# Reshaping a nanobody against a DUF4440 protein

The nanobody covered a mixed surface on a DUF4440 domain-containing protein from Xanthomonadales. Aromatic and methionine side chains from the target's helices lay beside several strands, and a nearby loop presented a tyrosine. All structures and binding outcomes described here came from computation, and none was tested by experiment.

Target sequence: MTTRAEILELERAFWQAMVDQQPTKAAALLPEKASMVSMYGVHHFSPAEYVAMAEQGTARVTGFSFSDEEVFFPIDDVAILTYKVRQNFEVDGKPQEMICFDSTTWAKRDGKWLAAAHTETPAQQGKPA

Starting nanobody: QVQLQESGGGLVQAGGSLRLSCAGSGRTFSIFLIAWFRQAPGKEREFVSSISSDSRSIVYRDSVKGRFTIARDNAANAVYLQMNSLKPEDTAVYYCAAIKVYVTAIYWGQGTQVTVSS

Residues were numbered sequentially along each chain, without an antibody numbering scheme. Each round altered the baseline, meaning the best design up to that point, and was compared with it.

## The CDR3 tip and the edge of CDR2

Round 1 made S57T+Y102G. In CDR2, the binder's Ser57 had rested against the target's Val42 and hydrogen-bonded to its backbone. In CDR3, Tyr102 had sat among the target's Phe14, Trp15, Met18 and His118, with hydrogen bonds to Glu11 and Thr104 of the target. Predicted binding was sharply reduced, and the pair was dropped. The variant could not be placed reliably on the target. Removing the ring plausibly emptied a hydrophobic pocket, although the threonine may also have contributed.

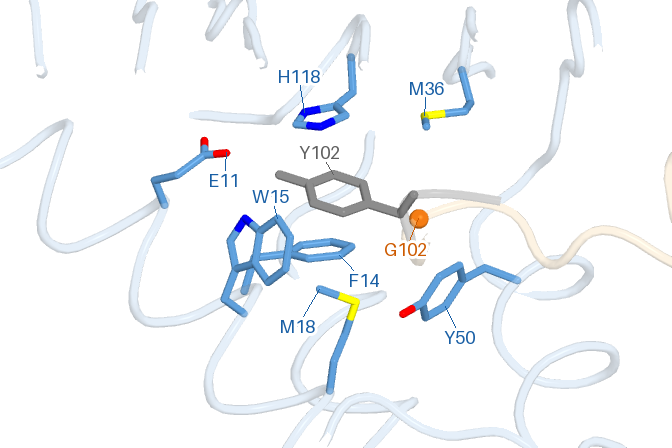
Y102G is shown near the target's Glu11, Phe14, Trp15, Met18 and His118, with the old side chain gray, the new residue orange and target residues blue. Only one of the repeated predictions is pictured each time, with dashes for its possible hydrogen bonds; only those that persist from model to model count as bonds in the text.

Round 2 tried Y102W alone, replacing the tyrosine that had both filled this pocket and made polar contacts there. Predicted affinity was higher, and Trp102 entered the baseline. The indole kept the contacts with Phe14, Trp15, Met18 and His118 and reached the target's Ala115, while the tyrosine's hydrogen bonds disappeared. A broader aromatic surface apparently mattered more here than a hydroxyl.

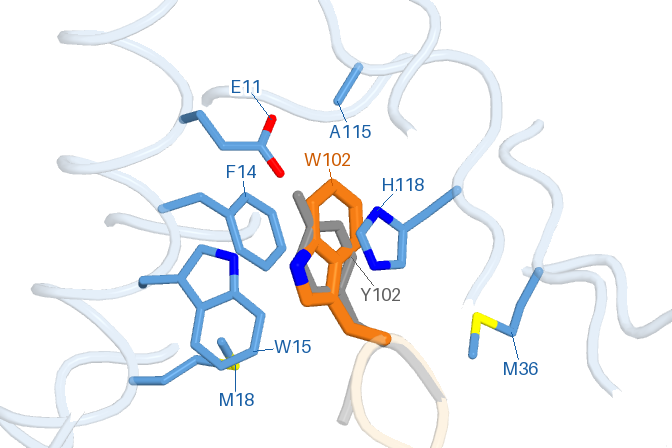
Y102W is shown with the target's Phe14, Trp15, Met18, Ala115 and His118.

## Around the target's Tyr40 and His43

Round 3 combined I31L+S50A. The backbone of Ile31 in CDR1 had hydrogen-bonded to the target's His43, and its side chain had touched Glu49, Ala52 and Met53. Ser50 in CDR2 had bonded to the backbone of the target's Tyr40. The pair was predicted to be helpful and was carried forward. Leu31 kept its predecessor's contacts except Ala52, Ala50 lay against Tyr40, and the binder's Val101 lost touch with Met36. A nonpolar neighbor may have suited Tyr40, but neither change was tested alone.

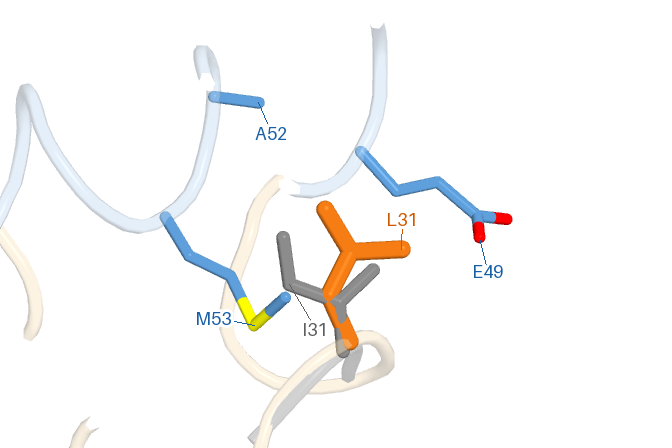
I31L is shown beside the target's Glu49, Ala52 and Met53.

Round 4 introduced T104W in CDR3. The binder's Thr104 had touched the target's Tyr40 and Glu120, bonding to the glutamate through both backbone and side chain. The variant scored below the baseline and was set aside. Tryptophan reached the target's Met39, Tyr40, Phe89, Met98 and Pro122 and made backbone hydrogen bonds to Gln87 and Glu120. The side-chain bond to Glu120 was gone, however, and the added packing seemingly could not repay the loss of a hydroxyl beside that carboxylate.

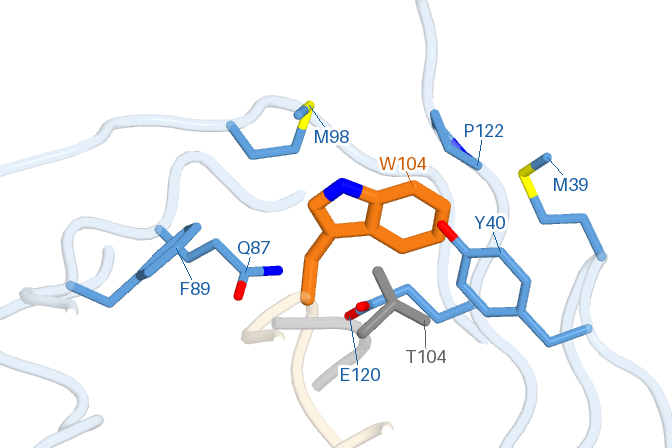
T104W is shown among the target's Met39, Tyr40, Gln87, Phe89, Met98, Glu120 and Pro122.

Round 5 brought L33P+T104S+A105L. The binder's Leu33 had contacted Tyr40 and His43, Thr104 had bonded to Glu120, and Ala105 had touched Phe89. Predicted binding was improved, and all three changes joined the baseline. Pro33 retained only His43, Ser104 preserved the bonds to Glu120, and Leu105 spread across the target's Ala59, Arg60 and Phe89. The framework's Phe47 also gained contact with Met39. Filling space at position 105 while keeping the adjacent hydroxyl was a plausible explanation, though the individual contributions remained unknown.

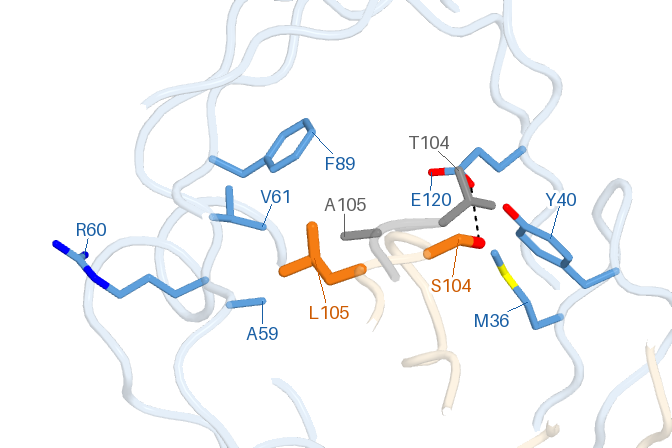
T104S and A105L are shown with the target's Tyr40, Ala59, Arg60, Phe89 and Glu120.

## CDR2 and the neighboring loops

Round 6 tested S57R by itself, at the serine that had bonded to the backbone of the target's Val42. The change was predicted to be very harmful and was not kept. Arginine still touched Val42 but made no hydrogen bond to it. Leu31 also lost its backbone bond to His43, Phe47 left Met39, and Ala50 left Tyr40. The site probably needed a small hydroxyl-bearing residue close to the target's backbone, and a long side chain seemed to loosen nearby contacts.

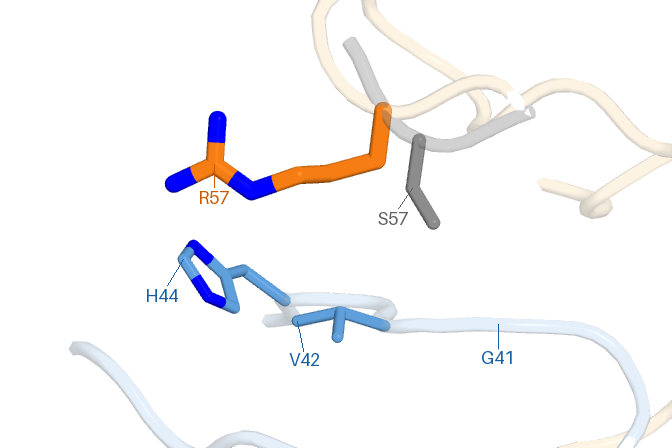
S57R is shown next to the target's Gly41, Val42 and His44.

Round 7 paired S53N+S104R. The binder's Ser53 had only grazed His43, whereas Ser104 had touched Tyr40 and bonded to Glu120. Predicted affinity was lower, so the baseline stood. Asn53 merely brushed the target's His44. Arg104 hydrogen-bonded to Tyr40 and kept the backbone bond to Glu120, but formed no salt bridge despite its opposite charge. Phe47 lost Met39 as well. The missing hydroxyl was again a likely cost, although the asparagine could not be excluded.

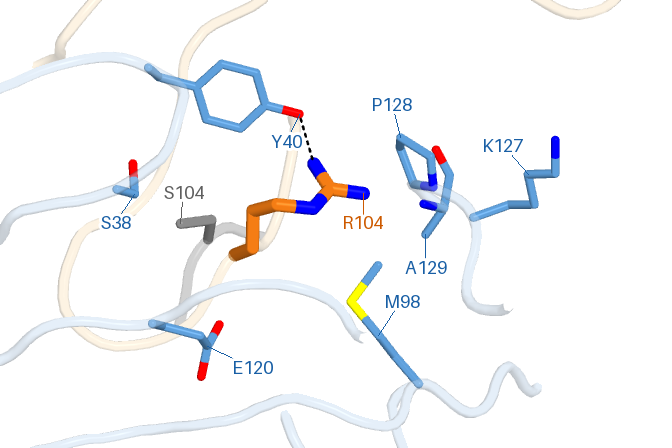
S104R is shown with the target's Ser38, Tyr40, Met98 and Glu120.

Round 8 made F32L+S57W+V59F. The binder's Phe32 had lain against Met53 and Gln56, Ser57 had bonded to Val42, and Val59 had skimmed Met39, Tyr40 and Gly41. This variant scored far below the baseline and was discarded. Leu32 held only Met53, Trp57 touched Val42 without a hydrogen bond, and Phe59 settled on Gly41. Other contacts shifted, with Leu31 leaving Met53 and Phe47 leaving Met39. Bulk at position 57 was a reasonable suspect given round 6, but the smaller residue at position 32 may have added to the loss.

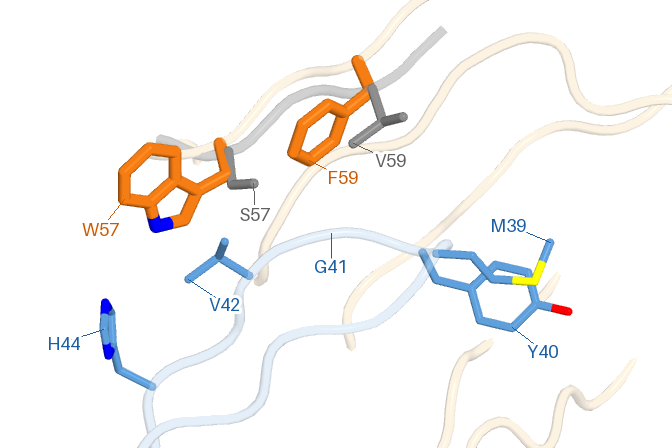
S57W and V59F are shown beside the target's Met39, Tyr40, Gly41 and Val42.

Round 9 combined P33R+S53G+V59T. The binder's Pro33 had rested on His43, while Ser53 and Val59 had made only glancing contact with the target. Predicted binding was greatly reduced, and none of the changes was retained. Arg33 touched Tyr40 and His43 and bonded to the target's Ser38, Gly53 had no lasting contact, and Thr59 remained marginal. These contacts did not explain the decline. Burying a charge or making the loops more flexible might have been responsible.

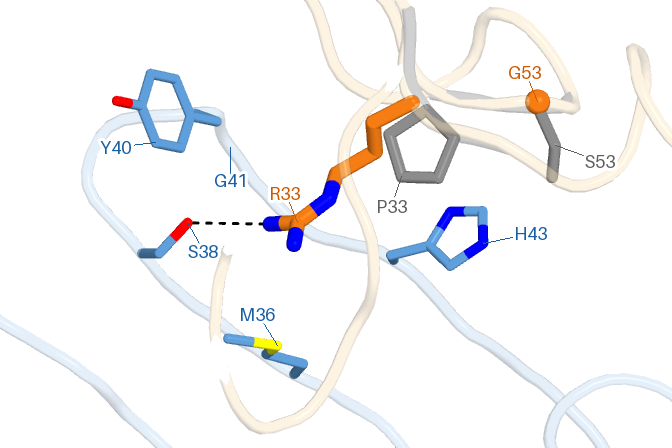
P33R and S53G are shown with the target's Ser38, Tyr40 and His43.

## CDR1 and the flanks of CDR3

Round 10 tried F32I+K100D. The binder's Phe32 had contacted Met53 and Gln56, and Lys100 had bonded to the backbone of the target's Ala59. Predicted affinity was much lower, and the pair was dropped. The nanobody shifted its pose, bringing Ile32 against Met39, Tyr40, Met98 and Pro122 and placing Asp100 against Tyr40, close to Glu120. Neighboring negative charges were probably unfavorable, but which change drove the shift was unresolved.

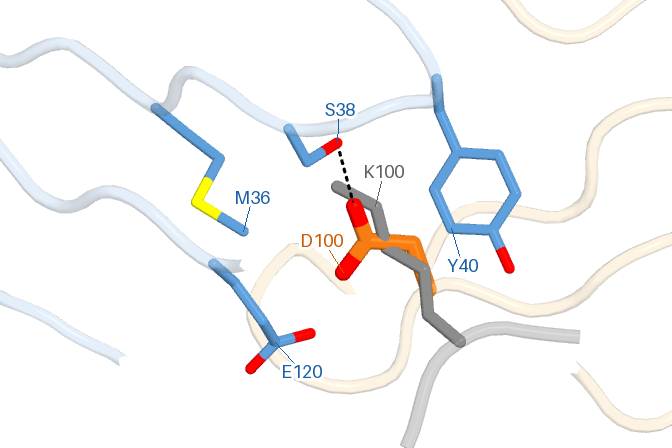
K100D is shown near the target's Ser38, Tyr40 and Glu120, with the old binder laid onto the new pose.

Round 11 introduced L31T+S57L+S104I. The binder's Leu31 had touched Glu49 and Met53 and bonded through its backbone to His43, while the two serines had bonded to Val42 and Glu120. The set was predicted to be strongly harmful and was not adopted. No dependable pose emerged from which to read new contacts. Removing both serine hydroxyls was a plausible cause, with the role of Thr31 unknown.

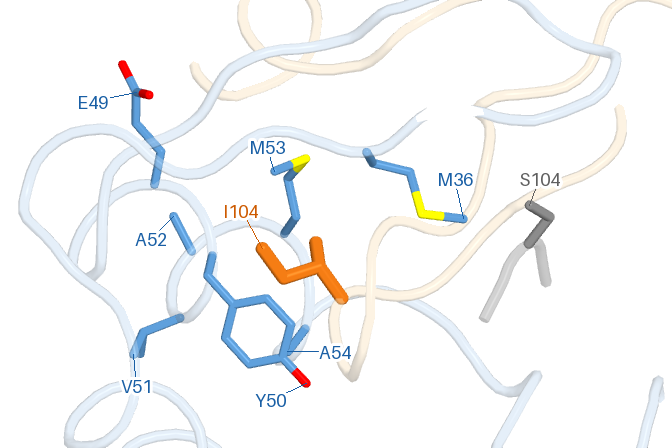
For S104I, the variant is laid onto the earlier design's pose, with the target's Met36, Glu49, Tyr50 and Met53 among the residues drawn.

Round 12 paired S57I+L105F. The binder's Ser57 had bonded to Val42, and Leu105 had covered Ala59, Arg60 and Phe89. The design scored far below the baseline, which stayed in place. Phe105 added contact with the target's Val61, but Ile57 could not supply the serine's hydrogen bond. Lys100 also lost its bond to Ala59, and Ser104 left Tyr40. Since replacing Ser57 alone had been costly, this round said little about phenylalanine itself.

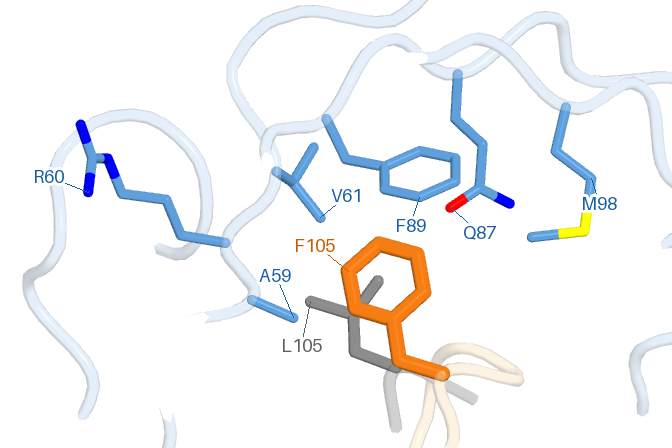
L105F is shown with the target's Ala59, Arg60, Val61 and Phe89.

Round 13 made I99V+K100G+I106L in CDR3. The binder's Ile99 had rested on Tyr40, Lys100 had bonded to Ala59, and Ile106 had only brushed Tyr40. Predicted binding was improved, and this became the baseline. Val99 stayed on Tyr40, Gly100 made no persistent contact, and Leu106 met both Tyr40 and the target's Pro128. The binder's Ala35 also reached Tyr40, while Tyr107 lost its bond to the backbone of Gln56. Closer nonpolar packing around Tyr40 may have outweighed the lost hydrogen bonds, though no single change could be credited.

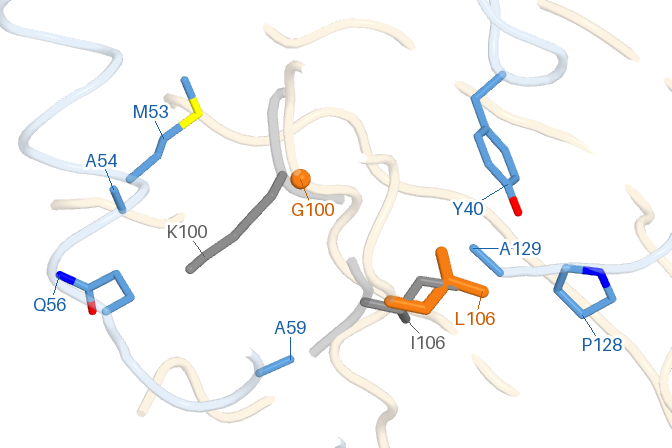
I106L and K100G are shown with the target's Tyr40, Gln56, Ala59 and Pro128.

Round 14 combined P33D+V103I+S104I. The binder's Pro33 had touched His43, Val103 had contacted Trp15, Met18 and Val61, and Ser104 had bonded to Glu120. Predicted affinity was far lower, so the changes were abandoned. Asp33 gained a hydrogen bond to His43, and Ile103 lost Val61. Ile104 added contacts with Met98 and Pro122 but bonded to Glu120 only through its backbone. Trading that hydroxyl for bulk likely hurt again, possibly along with the new charge at position 33.

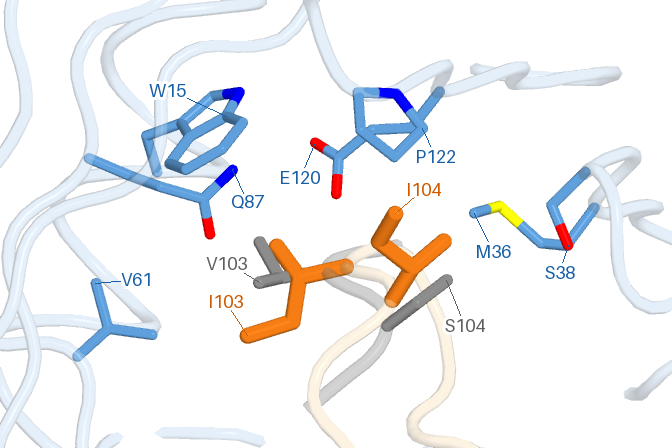
S104I and V103I are shown with the target's Trp15, Val61, Glu120 and Pro122.

Round 15 tested F32W, replacing the CDR1 ring that had lain against the target's Met53 and Gln56. Predicted binding was essentially unchanged, and the baseline kept Phe32. Tryptophan touched the same residues, and the binder's Val2 gained a backbone-to-backbone hydrogen bond with Gln56. The larger ring apparently fitted but found little more to cover.

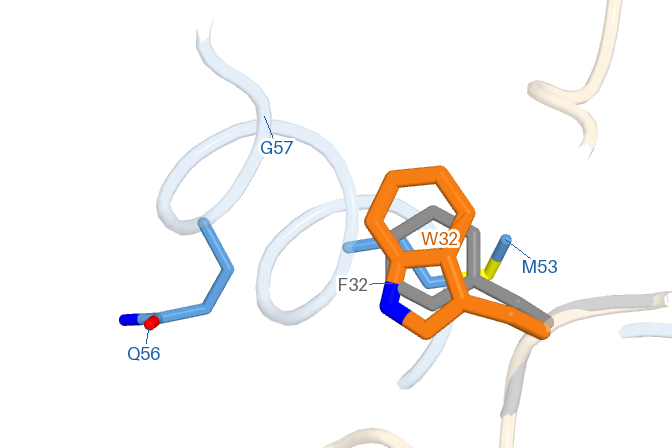
F32W is shown beside the target's Met53, Gln56 and Gly57.

## The whole interface

The best design came from round 13 and carried I31L+L33P+S50A+I99V+K100G+Y102W+T104S+A105L+I106L. Its interface was modelled with confidence, and its predicted binding was far above that of the starting nanobody.

Final nanobody: QVQLQESGGGLVQAGGSLRLSCAGSGRTFSLFPIAWFRQAPGKEREFVSAISSDSRSIVYRDSVKGRFTIARDNAANAVYLQMNSLKPEDTAVYYCAAVGVWVSLLYWGQGTQVTVSS

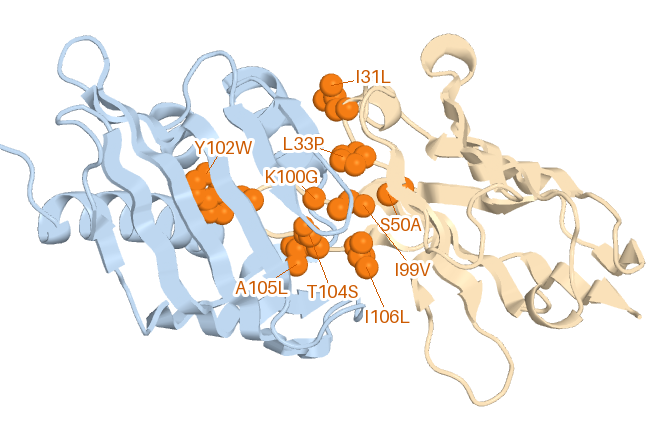
The whole final complex is shown with the target pale blue, the binder pale orange and the side chains that differ from the start as orange spheres.

The predictions favored a large aromatic residue at binder position 102, with tryptophan the best tried in the pocket formed by the target's Phe14, Trp15, Met18 and His118. The binder's Val101 and Val103 supplied hydrophobic contacts on either side. Small hydroxyl-bearing residues were preferred at two sites: serine at position 57 against the target's Val42 backbone, and serine or threonine at position 104 against Glu120.

The favored design also surrounded the target's Tyr40 with nonpolar side chains from binder positions 35, 37, 47, 50, 99 and 106, and laid Leu105 against Phe89. The substitutions among these were supported only in combination. At position 32, either phenylalanine or tryptophan served against the target's Met53 and Gln56.

The predictions argued most clearly against replacing Ser57 or putting bulk at position 104. Glycine at 102, charged residues at 33, aspartate at 100 and aliphatic residues at 32 appeared only in poorly scoring combinations, so they warranted caution. Added contacts repeatedly failed to raise predicted affinity when a well-placed hydroxyl at position 57 or 104 was lost.